# Mutating a nanobody against an archaeal HxlR-type protein

The target is an HTH hxlR-type domain-containing protein from a Candidatus Bathyarchaeota archaeon.

Target sequence: MLTKKEKSRNIGIFGKSFVIEILEAVSEKPRRFVDLKEHCPNDKTRTDRLRSLKKNGLLKSIIIEVKGQSFIHYAITEKGEKALNLLQQLEAMTQT

Starting nanobody, numbered sequentially along the chain: QVQLVESGGGLVQAGGSLRLSCTASGRTSSISNMAWFRQAPGKEREFLATVIIRDGSTYYMDSVKGRFTISRDKGKNTVYLQMDSLKPEDTAVYYCTARGKGRGGQGYWGQGTQVTVSS

Predicted starting complex, target first:
Amino acid sequence: MLTKKEKSRNIGIFGKSFVIEILEAVSEKPRRFVDLKEHCPNDKTRTDRLRSLKKNGLLKSIIIEVKGQSFIHYAITEKGEKALNLLQQLEAMTQT
Amino acid sequence: QVQLVESGGGLVQAGGSLRLSCTASGRTSSISNMAWFRQAPGKEREFLATVIIRDGSTYYMDSVKGRFTISRDKGKNTVYLQMDSLKPEDTAVYYCTARGKGRGGQGYWGQGTQVTVSS
């Protein structure tokens, strides 16, 4: 059996850079990996964030046809919408 | 806070049309987009269409493009979903959403309106 590494808290993903930006972008509409470049420019970081958000159930992959070809898009889930709401509330507390 | 009130759902025969409406009220000045989702029985909620409030830009899921049209009345904070050429596969609860951008933003959901398309 693989043993999970111990984490200090189960909210670590929410403190990582670009998570709010990615969730906001996909909450407007489903987006392809390349379309998220303007929201998270570094490809390795973007890959890591999307993998983590999917693993935690905040995004899902869907397939959408664009000009006769099928592409993977990332869409926000209901859990992702709730998480984004909480993150935006937390962000607002540091600005008021 | 924002309240969303949906209307226009109902029973319609295949090939028919419906127009859904959603009016946002409350603190609406920070809303960046309004969108429609749907949830068919036994399926996950799925995105259909969105309109960006600042410039009116629209985006559609390919499965509804050409049949469904999202539009807005900026003066009334109302969005519409015109649904033409309806199919039984379009049977679902349709949800309106609105989301604010940036700090202090939130996403809001309506209670949903049932659309049933009979063959």
């Amino acid at each position: 059996m693989l043993t999970k590494k111990e984490k200090s808290r189960n909210i670590g993903i929410f403190g990582k850079s670009f998570v709010i930006e990615i969730l906001e972008a996909v909450s407007e509409k489903p987006r392809r990996f390349v379309d998220l470049k303007e929201h998270c420019p570094n490809d390795k970081t973007r890959t890591d964030r999307l993998r983590s958000l999917k693993k935690n159930g905040l995004l899902k992959s869907i397939i959408i046809e664009v000009k006769g070809q099928s592409f993977i898009h990332y869409a926000i889930t209901e859990k992702g919408e709730k998480a984004l709401n909480l993150l935006q509330q937390l962000e607002a507390m540091t600005q008021t | 806070q924002v309240q969303l009130v949906e209307s226009g759902g109902g029973l319609v025969q295949a090939g028919g049309s419906l127009r859904l409406s959603c009016t946002a009220s409350g603190r609406t000045s920070s809303i960046s987009n309004m969108a429609w989702f749907r949830q068919a029985p036994g399926k996950e909620r799925e995105f259909l269409a969105t309109v960006i409030i600042r410039d009116g830009s629209t985006y559609y899921m390919d499965s509804v493009k050409g049949r469904f049209t999202i539009s807005r009345d900026k003066g009334k904070n109302t969005v519409y979903l015109q649904m033409d050429s309806l199919k039984p596969e379009d049977t679902a609860v349709y949800y309106c959403t609105a989301r604010g951008k940036g700090r202090g933003g939130q996403g809001y959901w309506g209670q949903g309106t049932q659309v049933t398309v009979s063959s």

Every structure and binding outcome here is a prediction from a computed model, and none was measured.

## CDR3 and the target's E81

The first mutant combined I53A in CDR2 with G107R in CDR3. I53 had no steady contact with the target, while G107 hydrogen-bonded through its backbone to the target's N85. Judged against the starting design, the mutant's predicted hold was firmer, and it became the incumbent.

R107 kept the backbone bond, formed a salt bridge with the target's E81 and hydrogen-bonded to the backbone of S27. Nearby contacts shifted, and the binder's R103 lost a salt bridge to the target's E91. A53 still made no steady contact, so the arginine is the likelier contributor, though neither mutation was tried alone.

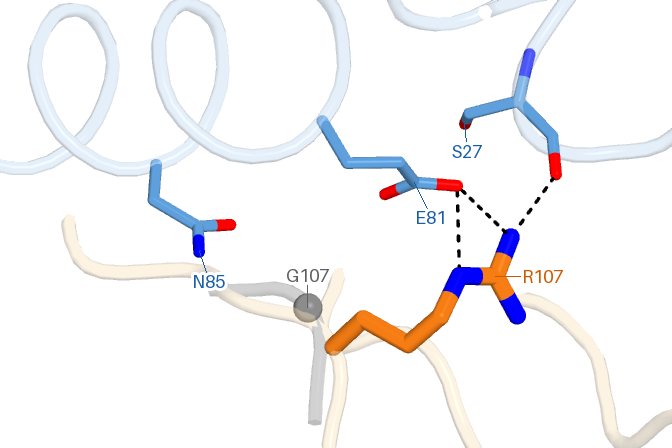
G107R beside the target's S27, E81 and N85, with the old side chain in gray, the new one in orange and target residues in blue. Dashes in these pictures mark polar contacts in a single prediction; the description keeps to bonds found in a majority of the models.

## The target's E28–P30 stretch and N85

Next came N33D in CDR1, with K101P and Q106Y in CDR3. N33 had rested against the target's E28, K101 had grazed Q88, and Q106 had leaned on N85. Predicted affinity fell steeply, and no reliable binding mode emerged. An aspartate beside E28 could be repelled, and proline could distort CDR3, but the effects cannot be separated.

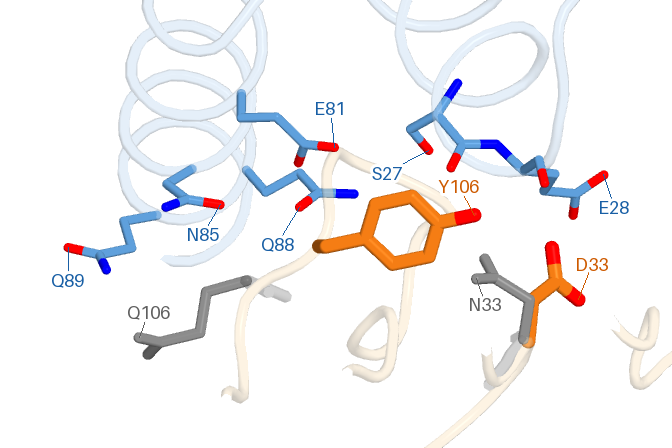
Q106Y and N33D near the target's E28, N85 and Q88, with the mutant laid onto the earlier design's pose.

G102K and Q106N changed a glycine that brushed the target's E24 and Q88, and the glutamine lying against N85. This was likely a far poorer binder than the incumbent, with no trustworthy placement on the target. Lysine might seem a natural partner for E24, but the loop may have had no room for it.

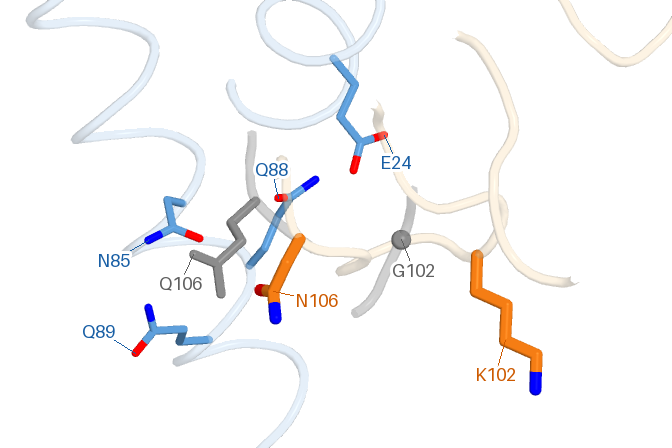
Q106N and G102K near the target's E24, N85, Q88 and Q89.

Y59D replaced a CDR2 tyrosine that lay against the target's K29 and P30. Against the incumbent, its modelled hold was far looser, and the complex could not be placed with confidence. This mutation came alone, so the result belongs to position 59. The broad ring probably covered the proline and the lysine's hydrocarbon stem in a way that a short, charged aspartate could not.

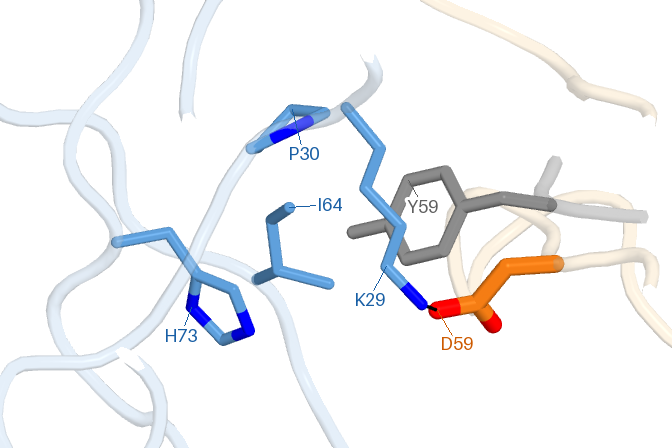
Y59D beside the target's K29, P30, I64 and H73.

## CDR3 along the Q88 helix

G102P, G104D and G105N replaced three CDR3 glycines together. G104 had shared a backbone-to-backbone hydrogen bond with the target's Q88, while G102 lightly touched E24 and Q88, and G105 skimmed N85 and Q88. Predicted affinity dropped sharply, leaving no dependable pose. Glycine allows backbone angles that other residues resist, and the loop may have needed them to follow the helix.

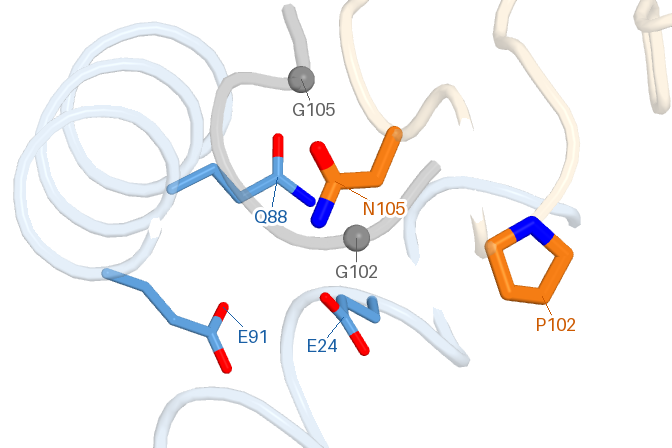
G105N and G102P near the target's E24, Q88 and E91.

G102N and G104T put small polar residues in place of the glycine near the target's E24 and the one bonded to Q88. The result was likely a much weaker binder than the incumbent, and its position on the target was uncertain. Even modest side chains may be too much at one or both sites.

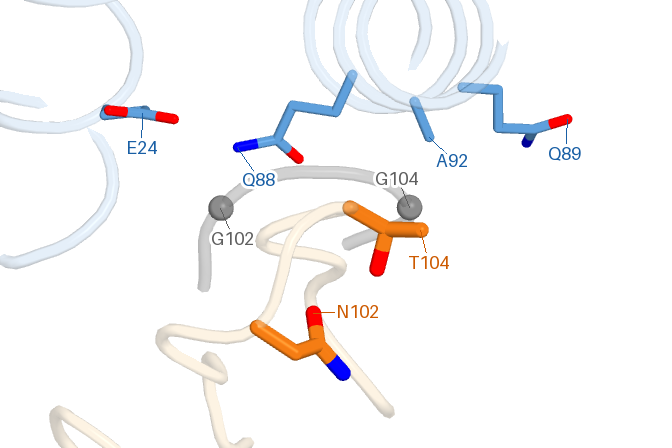
G104T and G102N near the target's E24, Q88, Q89 and A92.

R103Y was paired with Q106L. R103 had lain across the target's A92 and Q95, hydrogen-bonding to the latter, and Q106 had touched N85. The predicted hold was much looser than the incumbent's, with no convincing complex. Both mutations traded a flexible polar side chain for a more hydrophobic one, but which did the harm is unknown.

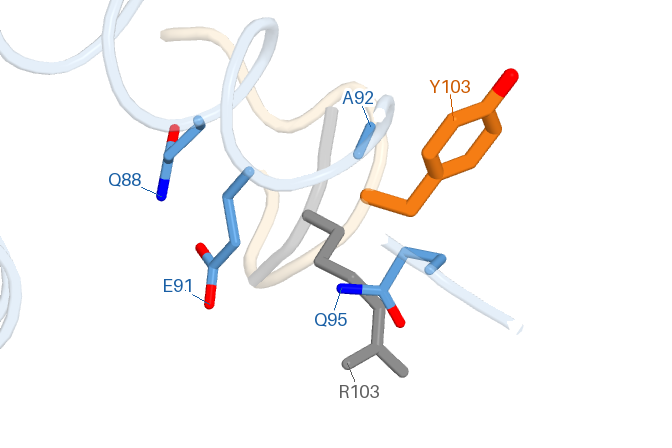
R103Y beside the target's Q88, E91, A92 and Q95.

R99S and G105Q followed. R99 had formed a salt bridge with the target's E81, rested on L84 and hydrogen-bonded to N85 and Q88, whereas G105 only grazed N85 and Q88. Computed affinity went down a long way, and no credible pose remained. Serine has neither arginine's reach nor its charge, so losing that network is a plausible cause, although G105Q may have contributed.

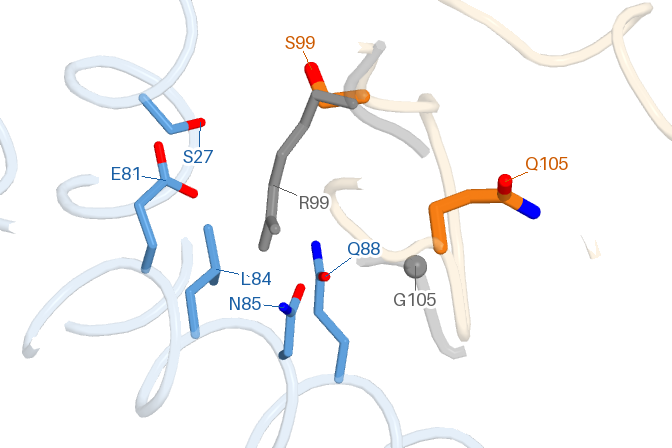
R99S and G105Q near the target's S27, E81, L84, N85 and Q88.

R103L and R107D removed two arginines. R103 had contacted the target's A92 and Q95, and R107 had linked S27, E81 and N85. This was likely a poorer binder than the incumbent.

The nanobody adopted a different pose, with L103 against the target's F18 and P41, and D107 touching Q95 and hydrogen-bonding to the backbone of T96. In the original pose, D107 would have faced the like-charged E81, which may explain the move.

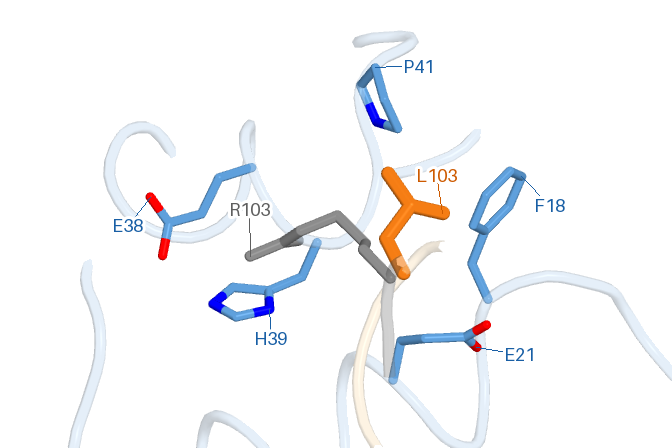
R103L near the target's F18, E21, E38, H39 and P41, with the old binder laid onto the new pose.

G102L and Q106N revisited the glycine near the target's E24 and Q88 and the glutamine on N85. Relative to the incumbent, the predicted hold was far weaker, and the model settled on no reliable arrangement. Leucine fared like lysine, proline and asparagine at 102. That suggests a need for glycine, though the position was never changed alone.

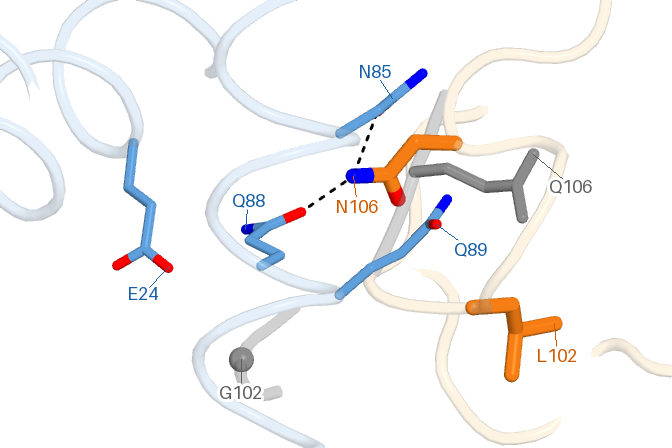
Q106N and G102L near the target's E24, N85, Q88 and Q89.

R103Y, G104R and G105H rewrote the stretch that contacted the target's A92 and Q95, bonded to the backbone of Q88 and brushed N85. Predicted affinity fell heavily, without a well-defined complex. Bulky side chains in place of neighbouring glycines probably kept the loop from lying close to the helix.

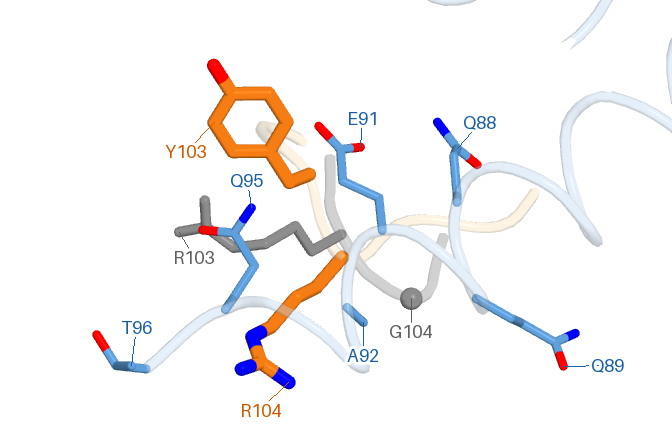
R103Y and G104R near the target's Q88, Q89, E91, A92, Q95 and T96.

## CDR2 and the target's E28

T50K in CDR2 came with G104N and Q106R in CDR3. T50 had hydrogen-bonded to the backbone of the target's E28, G104 to the backbone of Q88, and Q106 had rested on N85. The mutant was likely a far poorer binder than the incumbent and could not be positioned reliably. Lysine may be too long to replace threonine's close-range bond, but the loss of G104 could account for the result by itself.

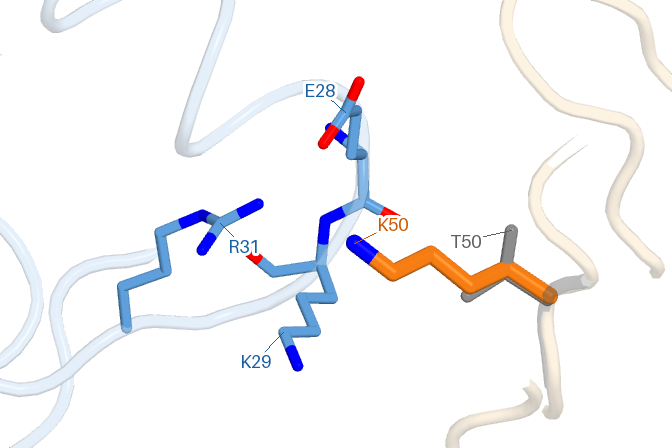
T50K beside the target's E28, K29 and R31, with the mutant laid onto the earlier design's pose.

I52L and K101S changed a CDR2 isoleucine lying against the target's K29 and a CDR3 lysine at the fringe of Q88. The modelled hold was firmer than the incumbent's, and both mutations were carried forward.

L52 rested against the target's E28, while S101 still only grazed Q88. The backbones of the binder's G104 and G105 gained hydrogen bonds to the target's Q89. Leucine's shape may have fitted better, or the smaller serine may have let CDR3 settle closer.

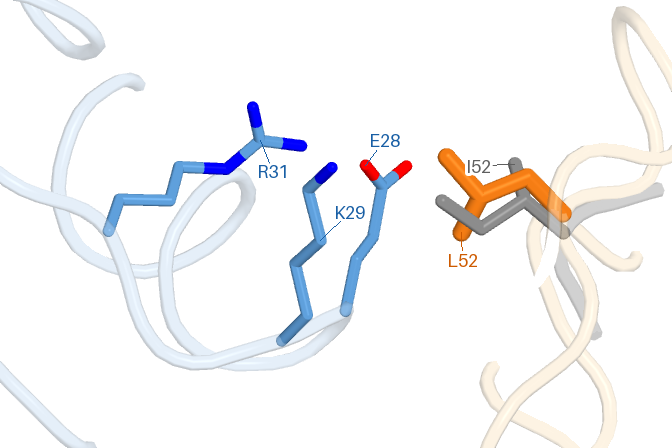
I52L beside the target's E28, K29 and R31.

## The CDR3 tip and CDR1

R103P was tried alone. In the new incumbent, R103 lay against the target's E91, A92 and Q95 and again formed a salt bridge with E91. Predicted affinity went up, and this mutant took over as incumbent.

Proline touched the same residues without the salt bridge. The binder's G100 gained a backbone hydrogen bond to the target's Q88, while G102 lost one. The compact ring may have held the loop in a suitable turn, which tyrosine and leucine, tried earlier alongside other mutations, would not be expected to do.

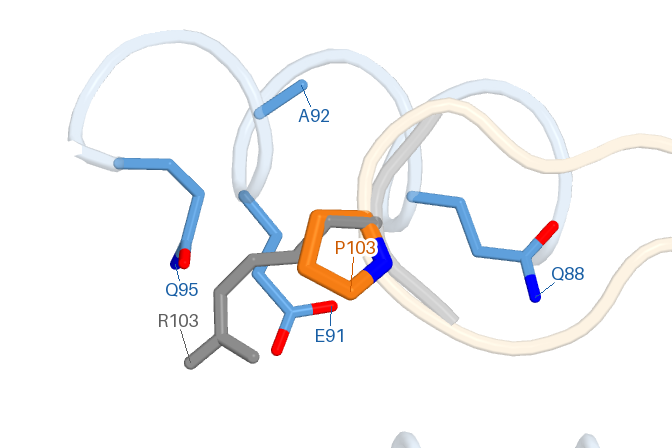
R103P beside the target's Q88, E91, A92 and Q95.

S32K lengthened a CDR1 serine that just reached the target's E28. It was likely a poorer binder than the incumbent. Despite its complementary charge, K32 made no steady target contact, and the binder's G100 lost its backbone bond to the target's Q88. The lysine may have preferred solvent, but the contacts do not explain the change in CDR3.

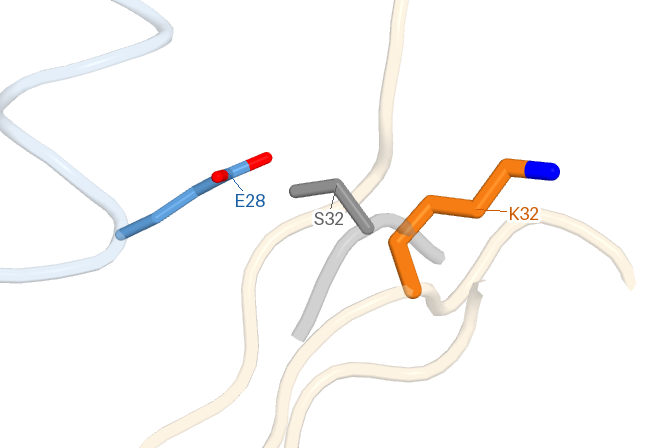
S32K near the target's E28.

G104S altered the glycine whose backbone hydrogen-bonded to the target's Q88 and Q89. Judged against the incumbent, the predicted hold was far looser.

S104 had no steady contact, and the binder also lost the links from G100 to the target's Q88, G102 to E24 and P103 to E91. With even serine this disruptive on its own, the position probably needs glycine's backbone freedom or its lack of bulk. That fits every earlier mutant that changed G104.

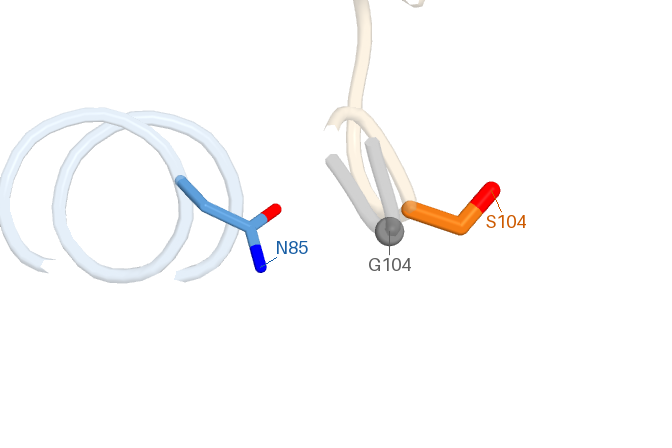
G104S and the target's N85, with the old binder laid onto the new pose.

S32I, G100A and Q106V were made together. S32 had brushed the target's E28, G100 had a backbone hydrogen bond to Q88, and Q106 both rested on N85 and bonded through its backbone to Q88. Predicted affinity rose, and all three were kept.

I32 lay against the target's E28, A100 kept its bond, and V106 stayed on N85 without the bond to Q88. The binder's N33 and T50 gained hydrogen bonds to the backbone of E28, and G102 regained its bond to Q88. Isoleucine may cover the glutamate's hydrocarbon stem better than serine or lysine, and alanine and valine may steady CDR3, but no single mutation can take the credit.

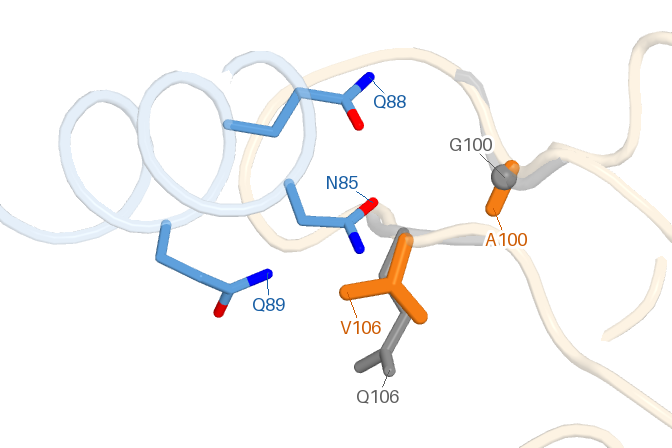
Q106V and G100A beside the target's N85, Q88 and Q89.

## The whole interface

That mutant was the best overall, carrying S32I, I52L, I53A, G100A, K101S, R103P, Q106V and G107R. It was predicted to bind far better than the starting nanobody, with a confidently modelled interface.

Final sequence: QVQLVESGGGLVQAGGSLRLSCTASGRTSSIINMAWFRQAPGKEREFLATVLARDGSTYYMDSVKGRFTISRDKGKNTVYLQMDSLKPEDTAVYYCTARASGPGGVRYWGQGTQVTVSS

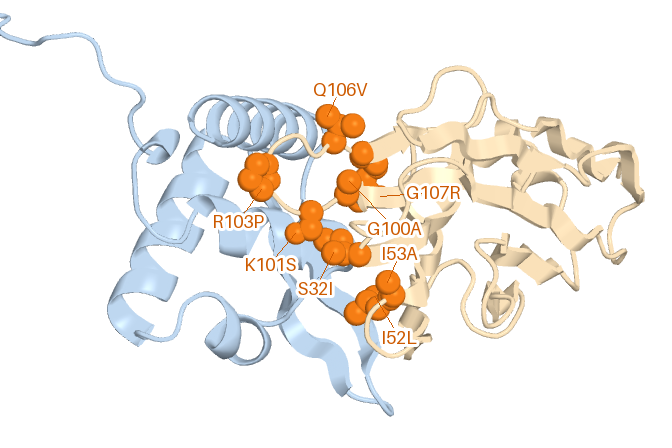
The final complex, with the target in pale blue, the binder in pale orange and side chains that differ from the start as orange spheres.

## What this target wants from a binder

The predictions favor a CDR3 that lies close along the target's helix from E81 to A92. Arginines at binder positions 99 and 107 pair with E81 and reach its polar neighbours. Between them, the loop binds the target's E24, Q88 and Q89 largely through its backbone, and compact residues suit it: alanine at 100, serine at 101, proline at 103 and valine at 106. Glycine is strongly favored at 104 and is the safest choice at 102 and 105, where the evidence comes only from combined mutations.

Around the target's E28, K29 and P30, the models favor an aromatic ring at binder position 59 and aliphatic side chains at 32 and 52, with N33 and T50 bonding to the backbone of E28.

They argue against bulk in place of CDR3's glycines, and against aspartate at 59 or facing a target glutamate. Positive charge is no general remedy either: lysine at 32 found no partner, and proline outperformed a salt-bridging arginine at 103.